Q: The target is a DUF1876 domain-containing protein from Mycobacteriaceae: MSAAGYAVPLPPGADPKHADAWEVVNGVPVRLVWSHPLLPAGAGVDVRVVCTQAGDGHVLTEEPPEVYWDDEAGHSPAVARQVAKALIEAADLADQWASRQLRLVQGGA

The starting nanobody, numbered sequentially along its chain, is: QLQLVESGGGLVQAGGSMRLSCAASRNISYVVTGWHRQAPGKQRELVAKIRLGTTDYADSVKGRFTISRDNTKNTVYLQMNSLKVEDTAVYYCAAFTEVFDKVYWGQGTQVTVSS

Co-folded model of the target and the binder:
Amino acid sequence: MSAAGYAVPLPPGADPKHADAWEVVNGVPVRLVWSHPLLPAGAGVDVRVVCTQAGDGHVLTEEPPEVYWDDEAGHSPAVARQVAKALIEAADLADQWASRQLRLVQGGA
Amino acid sequence: QLQLVESGGGLVQAGGSMRLSCAASRNISYVVTGWHRQAPGKQRELVAKIRLGTTDYADSVKGRFTISRDNTKNTVYLQMNSLKVEDTAVYYCAAFTEVFDKVYWGQGTQVTVSS
């Protein structure tokens, strides 16, 4: 059920294949949104950002964006450097997603 | 890396109630978490899972079991009411995300329902 209010764009960097359908949780329409992988396929580590987006477009404060990664066994130093860079980029992206909330409420400052 | 630890199992009479807990070693807010069980001689089966605001239950436990999550404690609960002898099994906490190919399992906790 896609009402006009639910035609909210995904945050920048989100993976459309991993954006959930809208659900109503405690009376609020929300969806789970995952980023694209921040490392290429085959790197042995998958790093992503996740958030919960509300129907008005803001990211929920109760469940702020987080960085997740699926780590395997040990890695070469070169791969380790790539992972470190990806984690920093993921943290920056999570901060960007969180700031959409600040923009929506900043008029009260 | 994510570690799951179950607790709360034990012996209970049929018709009774029991609550299982699954403490996660890190934040599980964005993770599908749930409970599976394995009875002697049977394959492991999904009992209940929770993601965001959506819960799913096996038909055999609907109306009797309730899954819930406390994200501030990184803990998932399974409230089991109106227990039957058929509910006797080892109960495992499980966690995964749909974007990763890895499932994390707890050690399991025994639930025994006596008639």
């Amino acid at each position: 059920m896609s009402a006009a209010g639910y035609a909210v764009p995904l945050p920048p960097g989100a993976d459309p294949k991993h954006a959930d359908a809208w659900e109503v949780v405690n009376g609020v329409p929300v969806r789970l949104v995952w980023s694209h992988p921040l490392l290429p396929a085959g790197a042995g580590v998958d790093v992503r950002v996740v958030c919960t987006q509300a129907g008005d477009g803001h990211v929920l404060t109760e469940e702020p964006p987080e960085v997740y990664w699926d780590d395997e066994a040990g890695h070469s130093p070169a791969v380790a450097r790539q992972v470190a860079k990806a984690l920093i980029e993921a943290a920056d992206l999570a901060d960007q997603w969180a700031s959409r909330q600040l923009r929506l409420v900043q008029g009260g400052a | 890396q994510l570690q799951l630890v179950e607790s709360g199992g034990g012996l209970v009479q049929a018709g009774g109630s029991m609550r299982l807990s699954c403490a996660a070693s890190r934040n599980i807010s964005y993770v599908v978490t749930g409970w599976h069980r394995q009875a002697p001689g049977k394959q492991r089966e999904l009992v209940a899972k929770i993601r965001l605001g959506t819960t799913d239950y096996a038909d055999s436990v609907k109306g009797r079991f309730t899954i819930s999550r406390d994200n501030t404690k990184n803990t998932v609960y399974l409230q089991m009411n109106s227990l039957k002898v058929e509910d006797t099994a080892v109960y495992y906490c499980a966690a995964f995300t749909e974007v990763f190919d890895k499932v994390y399992w707890g050690q399991g906790t025994q639930v025994t329902v006596s008639s």

A: All structures and binding effects here come from computation, not measurement.

Q: What does p.Phe100Val do in the nanobody's CDR3?

A: Computed binding stays about level, so the starting design remains the incumbent, the best so far. Phe100 lies against the target's Asp46, Arg48, Tyr68, Trp69 and Asp70. The smaller valine reaches only Asp46 and Tyr68, and the binder's Tyr30 and Val31 lose touch with Tyr68. The contacts do not explain why these losses are tolerated.

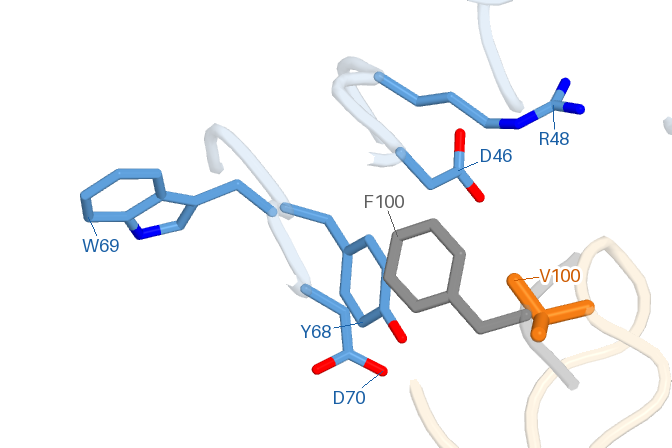
The p.Phe100Val site, with the old side chain gray, the new one orange, and target residues Asp46, Arg48, Tyr68, Trp69 and Asp70 blue. Throughout, dashed lines are the polar contacts of just the one model drawn; a bond that most other predictions lack is treated as absent in the text.

Q: And p.Val31Ile, in CDR1?

A: The predicted effect is neutral, and Val31 stays. Both branched, nonpolar side chains rest against the target's Tyr68, and the extra carbon finds no new partner.

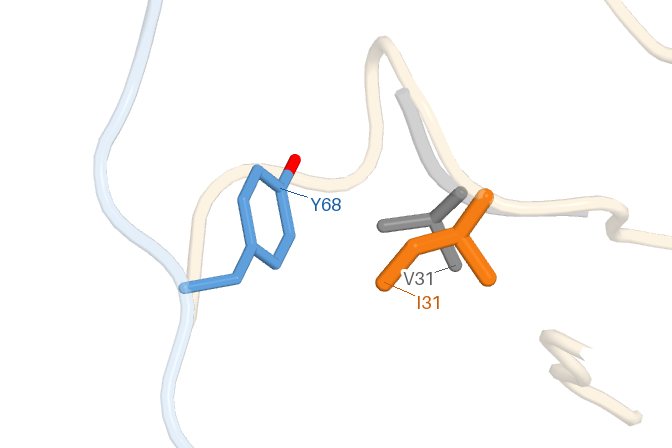
The p.Val31Ile mutation beside target Tyr68.

Q: How does p.Leu52Gln fare in CDR2?

A: It leaves computed binding essentially unchanged, so leucine is kept. Glutamine preserves the contact with target Leu32 and adds hydrogen bonds to target Thr52 and Glu63. These may only repay the cost of taking polar groups out of water.

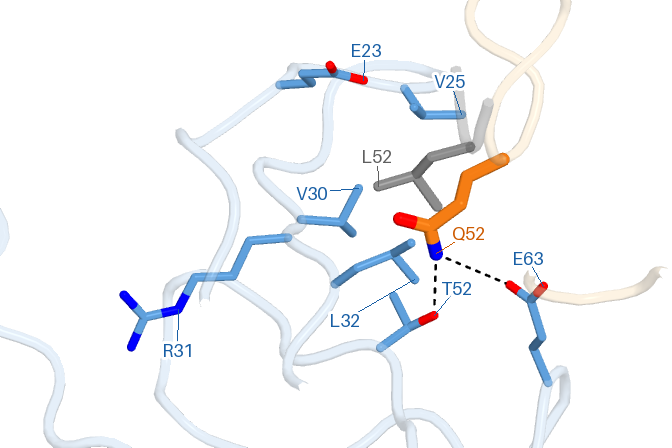
The p.Leu52Gln mutation among target residues including Leu32, Thr52 and Glu63.

Q: What about p.Val99Ser, in CDR3?

A: Computed binding goes down, and the mutation is dropped. Val99 nestles against the target's His18, Trp34 and Arg48. The serine variant cannot be placed reliably, so its contacts are unknown, but a small polar group is plausibly a poor substitute for valine beside aromatic rings.

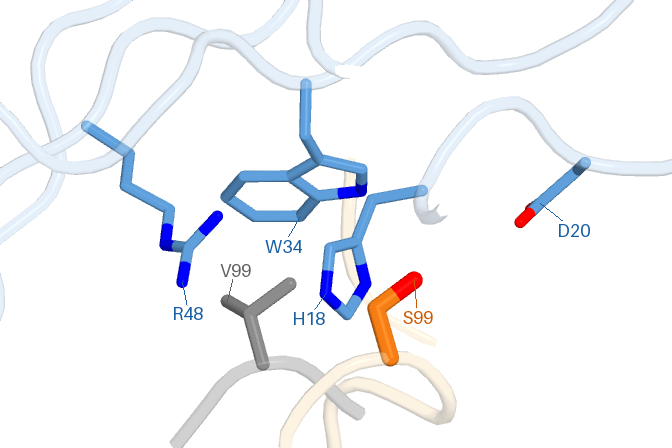
The p.Val99Ser site with target His18, Asp20, Trp34 and Arg48.

Q: What happens with p.Arg51Lys, in CDR2?

A: The predicted effect is positive, making this variant the incumbent. Lysine keeps arginine's salt bridge to target Asp20 and also touches target Leu32, while the binder's Phe100 loses contact with target Asp70. The more compact charged group may fit better, though the contacts alone do not settle the reason.

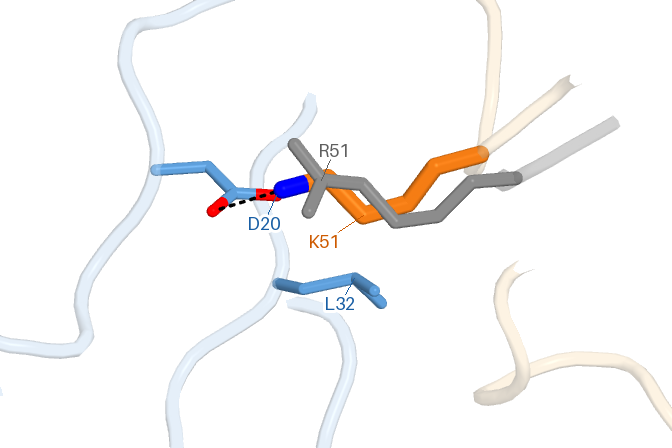
The p.Arg51Lys mutation near target Asp20 and Leu32.

Q: With Lys51 in place, what does p.Thr97Ile do in CDR3?

A: Computed binding goes up, and Ile97 joins the incumbent. Both residues meet the target's Trp34 and Tyr68, but isoleucine offers hydrocarbon in place of a hydroxyl, which probably suits those rings better. Elsewhere, binder Asn27 gains a backbone hydrogen bond with Tyr68, while target Asp70 regains contact with binder Phe100 and forms a salt bridge with binder Lys102.

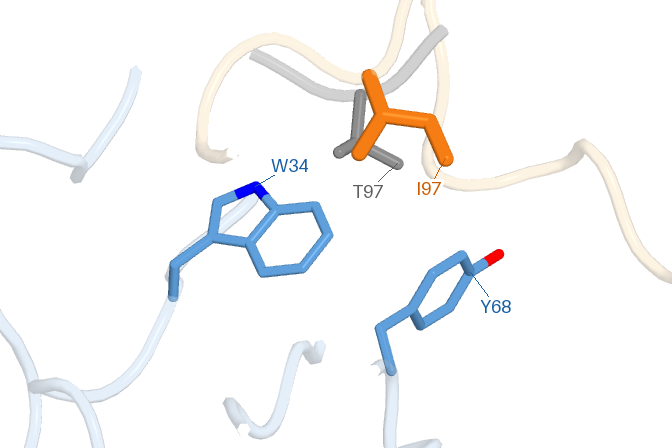
The p.Thr97Ile mutation beside target Trp34 and Tyr68.

Q: How does p.Leu52His compare with that incumbent?

A: The predicted effect is about neutral, so Leu52 remains. Leucine here touches the target's Glu23, Val30, Arg31 and Leu32. Histidine stays against Val30 and Leu32 and hydrogen-bonds to target Glu23, Thr52 and Glu63. As with glutamine, added polar contacts bring no clear advantage.

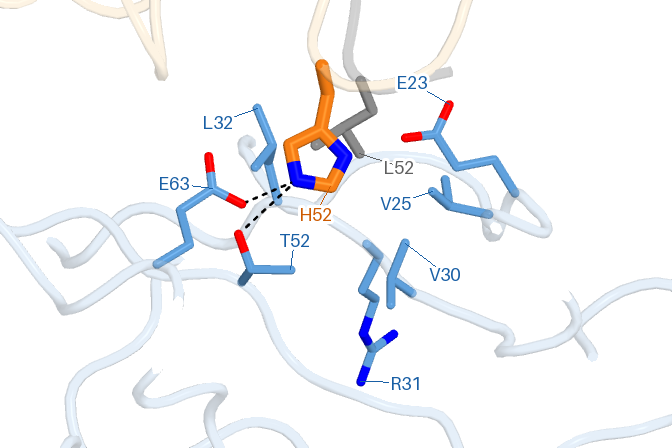
The p.Leu52His site with target residues including Glu23, Val30, Leu32, Thr52 and Glu63.

Q: What comes of combining p.Ser29Trp, p.Gly53Arg and p.Glu98His, one in each CDR?

A: Together they send computed binding up, and all three are carried forward. Ser29 hydrogen-bonds to target Glu63, whereas tryptophan leans against that residue and bonds to target Thr52. Gly53 only grazes target Glu23 and Val25, whereas arginine makes a backbone hydrogen bond with the former and rests on the latter. His98 touches and hydrogen-bonds to target His18, replacing a negative charge that probably repels target Asp20. A salt bridge between binder Lys102 and target Glu72 is lost. This step cannot show which mutation deserves the credit.

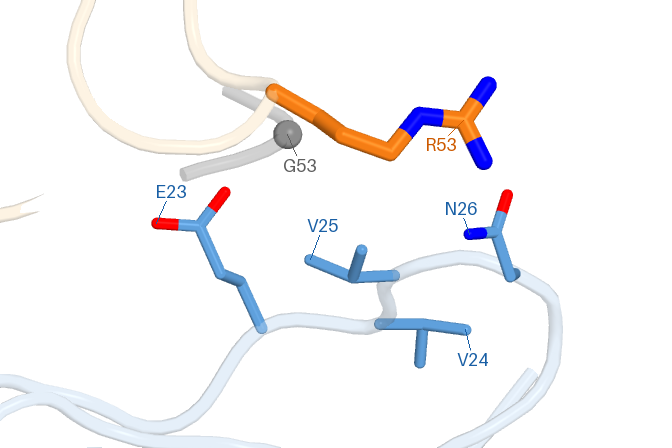
The p.Gly53Arg mutation beside target Glu23, Val24, Val25 and Asn26.

Q: And p.Trp29Lys, p.Arg53Tyr and p.Phe100Arg together?

A: The predicted effect is strongly negative, and the incumbent stands. Lys29 loses the bond to target Thr52 and hardly reaches Glu63. Tyr53 keeps target Val25 but loses the backbone bond with Glu23. Arg100 forms salt bridges with target Asp46 and Asp70, yet gives up Arg48, Tyr68 and Trp69.

Binder Asn27 also loses its packing with target Glu66, and binder Tyr30 gains target Trp34 while losing Cys51 and its bond to the Glu63 backbone. The new salt bridges apparently cannot offset such widespread losses, but no single mutation can be blamed.

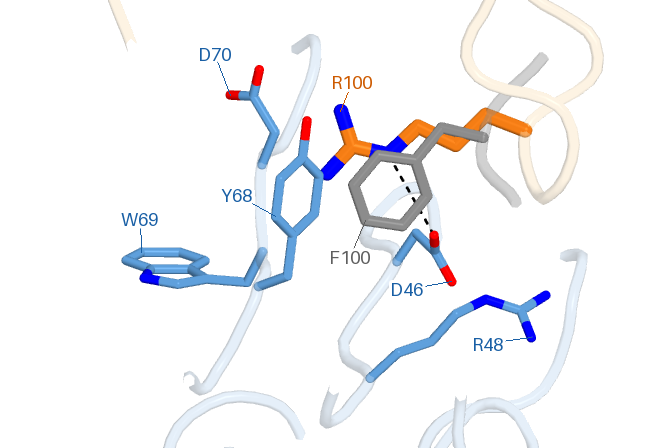
The p.Phe100Arg mutation among target Asp46, Arg48, Tyr68, Trp69 and Asp70.

Q: What does p.Leu52Tyr do?

A: Computed binding goes down, so leucine stays. Tyrosine exchanges leucine's contacts with target Glu23 and Leu32 for Val25, Val30 and Thr52, plus a hydrogen bond to Glu63. Binder Arg53 gains a salt bridge to that glutamate, and binder Tyr104 a hydrogen bond to target Asp70. Since glutamine and histidine both keep Leu32 and are tolerated, tyrosine may be too bulky to sit in the same place.

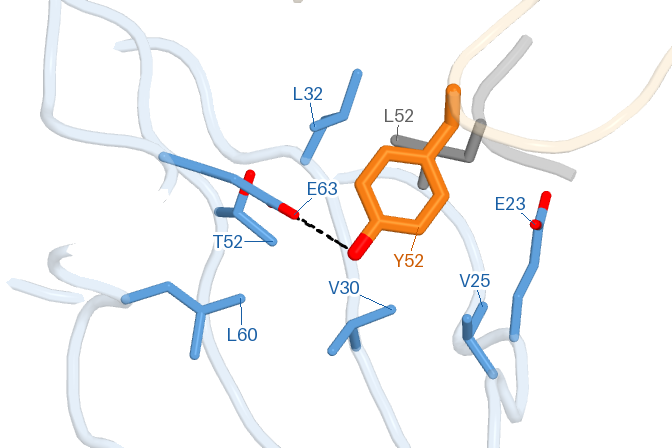
The p.Leu52Tyr site with target residues including Val25, Val30, Leu32, Thr52 and Glu63.

Q: In CDR1, how about p.Tyr30Phe?

A: There is little change in computed binding, and Tyr30 is retained. Removing the hydroxyl removes hydrogen bonds to target Thr52 and the backbone of Glu63 and Pro64. The ring still sits among the target's Leu32, Val50, Cys51, Glu66 and Tyr68, suggesting that its fit matters more than those bonds.

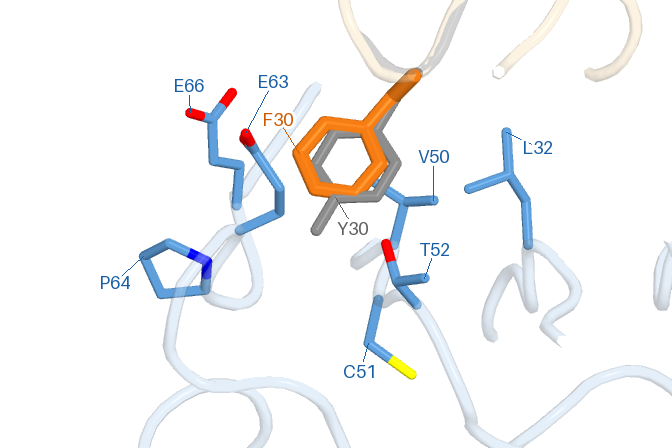
The p.Tyr30Phe mutation with target residues including Leu32, Val50, Thr52, Glu63 and Pro64.

Q: And p.Tyr30Lys at the same position?

A: Here the predicted effect is negative, so tyrosine stays. Lysine keeps much of the packing and the bond to the target's Pro64 backbone, and adds a salt bridge to Glu66. However, it loses target Cys51 and the bonds to Thr52 and Glu63, while binder Asn27 lets go of Glu66. A flexible, charged chain probably fills this partly nonpolar site less well than either ring.

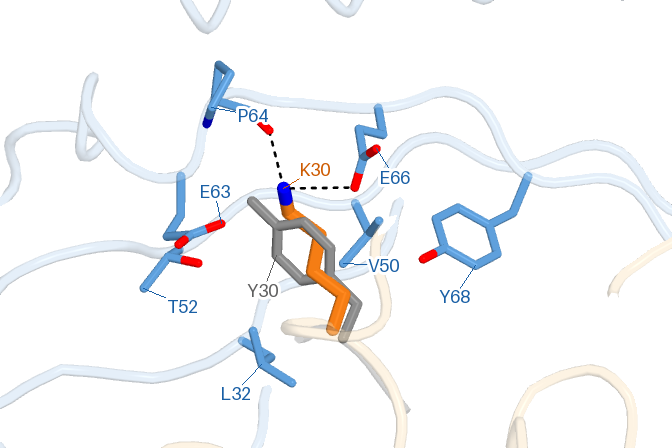
The p.Tyr30Lys mutation with target residues including Leu32, Val50, Pro64, Glu66 and Tyr68.

Q: What if p.Trp29Leu, p.Tyr30Phe and p.Leu52Val come in one step?

A: Computed binding goes down, and none is adopted. Leu29 still touches target Glu63 but cannot make tryptophan's bond to Thr52. Phe30 again keeps the ring contacts without the hydroxyl's bonds, and Val52 holds target Leu32 but loses Glu23. Binder Lys102 regains its salt bridge to target Glu72. Because p.Tyr30Phe alone is neutral, the cost probably lies in the other mutations or the combination, which strips Thr52 of its bonds to both CDR1 positions.

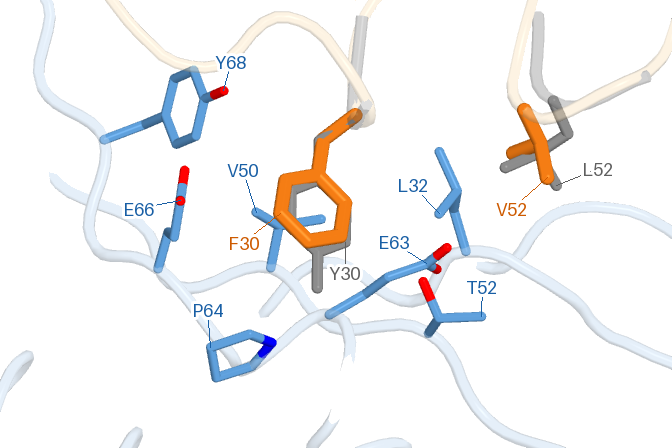
The p.Tyr30Phe and p.Leu52Val mutations with target residues including Leu32, Val50, Thr52 and Glu63.

Q: How do p.Asn27Gln, p.Val31Met and p.Arg53Asp fare?

A: Their joint predicted effect is negative, leaving the incumbent in place. In CDR1, Gln27 keeps its contact and hydrogen bond with target Glu66 but loses the backbone bond with target Tyr68, which Met31 only brushes. Asp53 stays against target Val25 but loses the backbone bond with Glu23, and its charge may be unwelcome near that glutamate. These contributions cannot be separated.

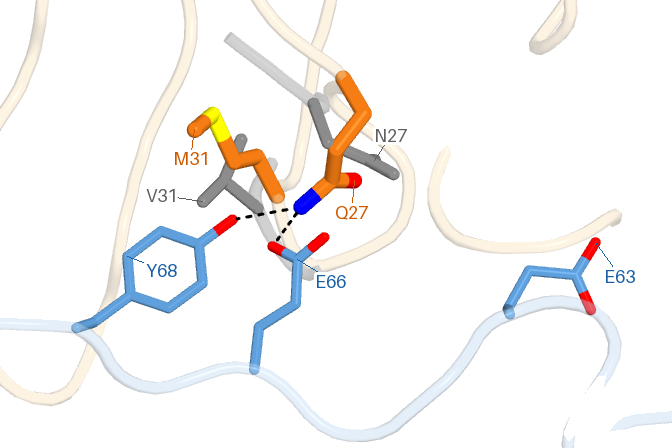
The p.Asn27Gln and p.Val31Met mutations near target Glu63, Glu66 and Tyr68.

Q: What about p.Asn27Tyr with p.Ile97Phe and p.Val99Asn?

A: Computed binding goes down sharply, and the set is discarded. Tyr27 loses the hydrogen bonds with target Glu66 and Tyr68, while Phe97 retains target Trp34 and Tyr68. Asn99 keeps target His18 and bonds to Asp20, but leaves Trp34 and Arg48.

Binder Phe100 picks up His18 and Trp34, while binder His98 loses His18 and binder Tyr30 loses Tyr68. The result agrees with serine's in suggesting that position 99 prefers a nonpolar residue, although the other mutations may contribute.

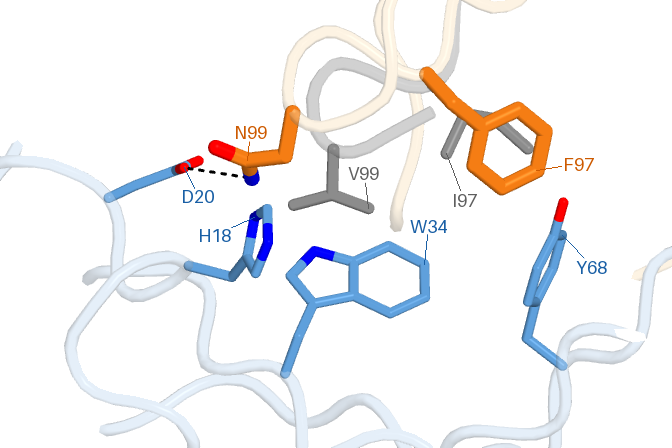
The p.Val99Asn and p.Ile97Phe mutations near target His18, Asp20, Trp34 and Tyr68, with the old binder laid onto the new pose.

Q: What follows from p.Trp29Ile, p.Lys51Arg and p.Arg53Gln?

A: The predicted effect is negative, so the incumbent holds. Ile29 keeps target Glu63 without the bond to Thr52, and Gln53 keeps target Val25 without the backbone bond to Glu23. Arg51 retains the salt bridge to target Asp20, adds another to Glu23 and lies against Asp20 and Leu32. The outcome fits the earlier preference for lysine, but this step does not isolate it.

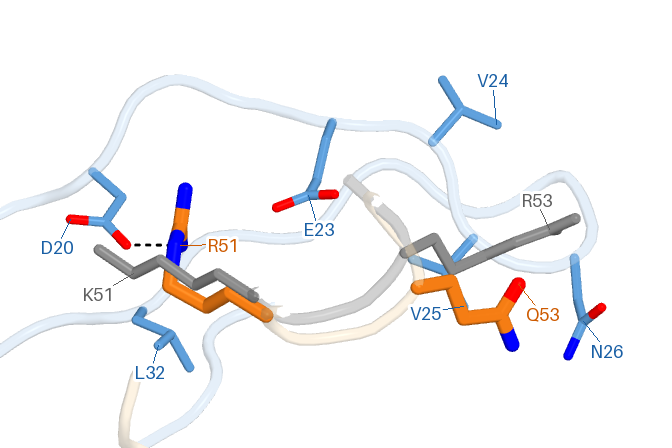
The p.Lys51Arg and p.Arg53Gln mutations with target residues including Asp20, Glu23, Val25 and Leu32.

Q: And p.Leu52Ile?

A: Computed binding holds roughly steady, and Leu52 stays. Isoleucine keeps target Glu23 and Leu32 and adds Val30. Its similar size and nonpolar character probably let it do the same job.

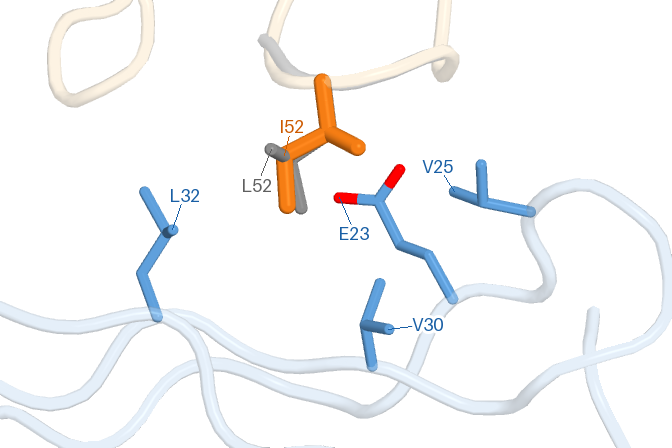
The p.Leu52Ile mutation beside target Glu23, Val25, Val30 and Leu32.

Q: Which design ranks highest overall?

A: The incumbent carrying p.Ser29Trp, p.Arg51Lys, p.Gly53Arg, p.Thr97Ile and p.Glu98His: QLQLVESGGGLVQAGGSMRLSCAASRNIWYVVTGWHRQAPGKQRELVAKIKLRTTDYADSVKGRFTISRDNTKNTVYLQMNSLKVEDTAVYYCAAFIHVFDKVYWGQGTQVTVSS

Its computed binding is far above that of the start, and its interface is predicted with moderate confidence.

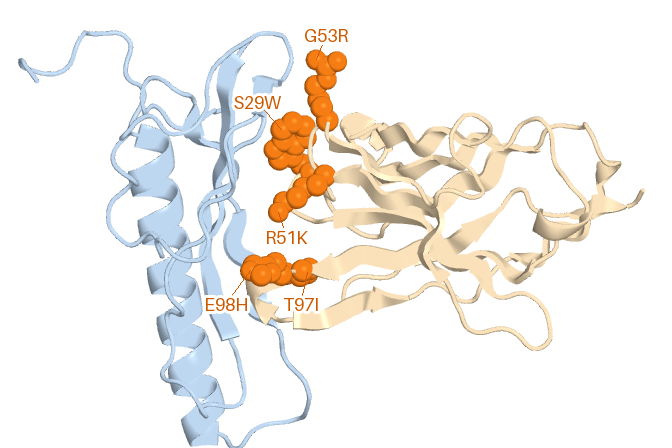
The whole final complex, with the target pale blue, the binder pale orange, and side chains that differ from the start as orange spheres.

Q: What does this target want from a binder?

A: The predictions favor nonpolar contact with its strands. That means an aromatic ring at binder position 30 against target Leu32 and Val50, with the hydroxyl optional, and isoleucine at 97 and valine at 99 around target Trp34. Binder Phe100 covers a broad patch, though valine is tolerated in the starting design. Position 52 accepts medium-sized residues, polar or not.

Among the polar contacts, they favor binder Lys51 opposite target Asp20. The binder's Trp29, Arg53 and His98 are supported as a group, and Asn27, which bonds with target Glu66 and Tyr68, looks worth keeping, though it is never changed alone.

They disfavor lysine at 30, tyrosine at 52 and small polar residues at 99, and perhaps acidic side chains near target Asp20 and Glu23. Extra hydrogen bonds or salt bridges do not reliably raise predicted binding, especially when existing packing is lost to make them.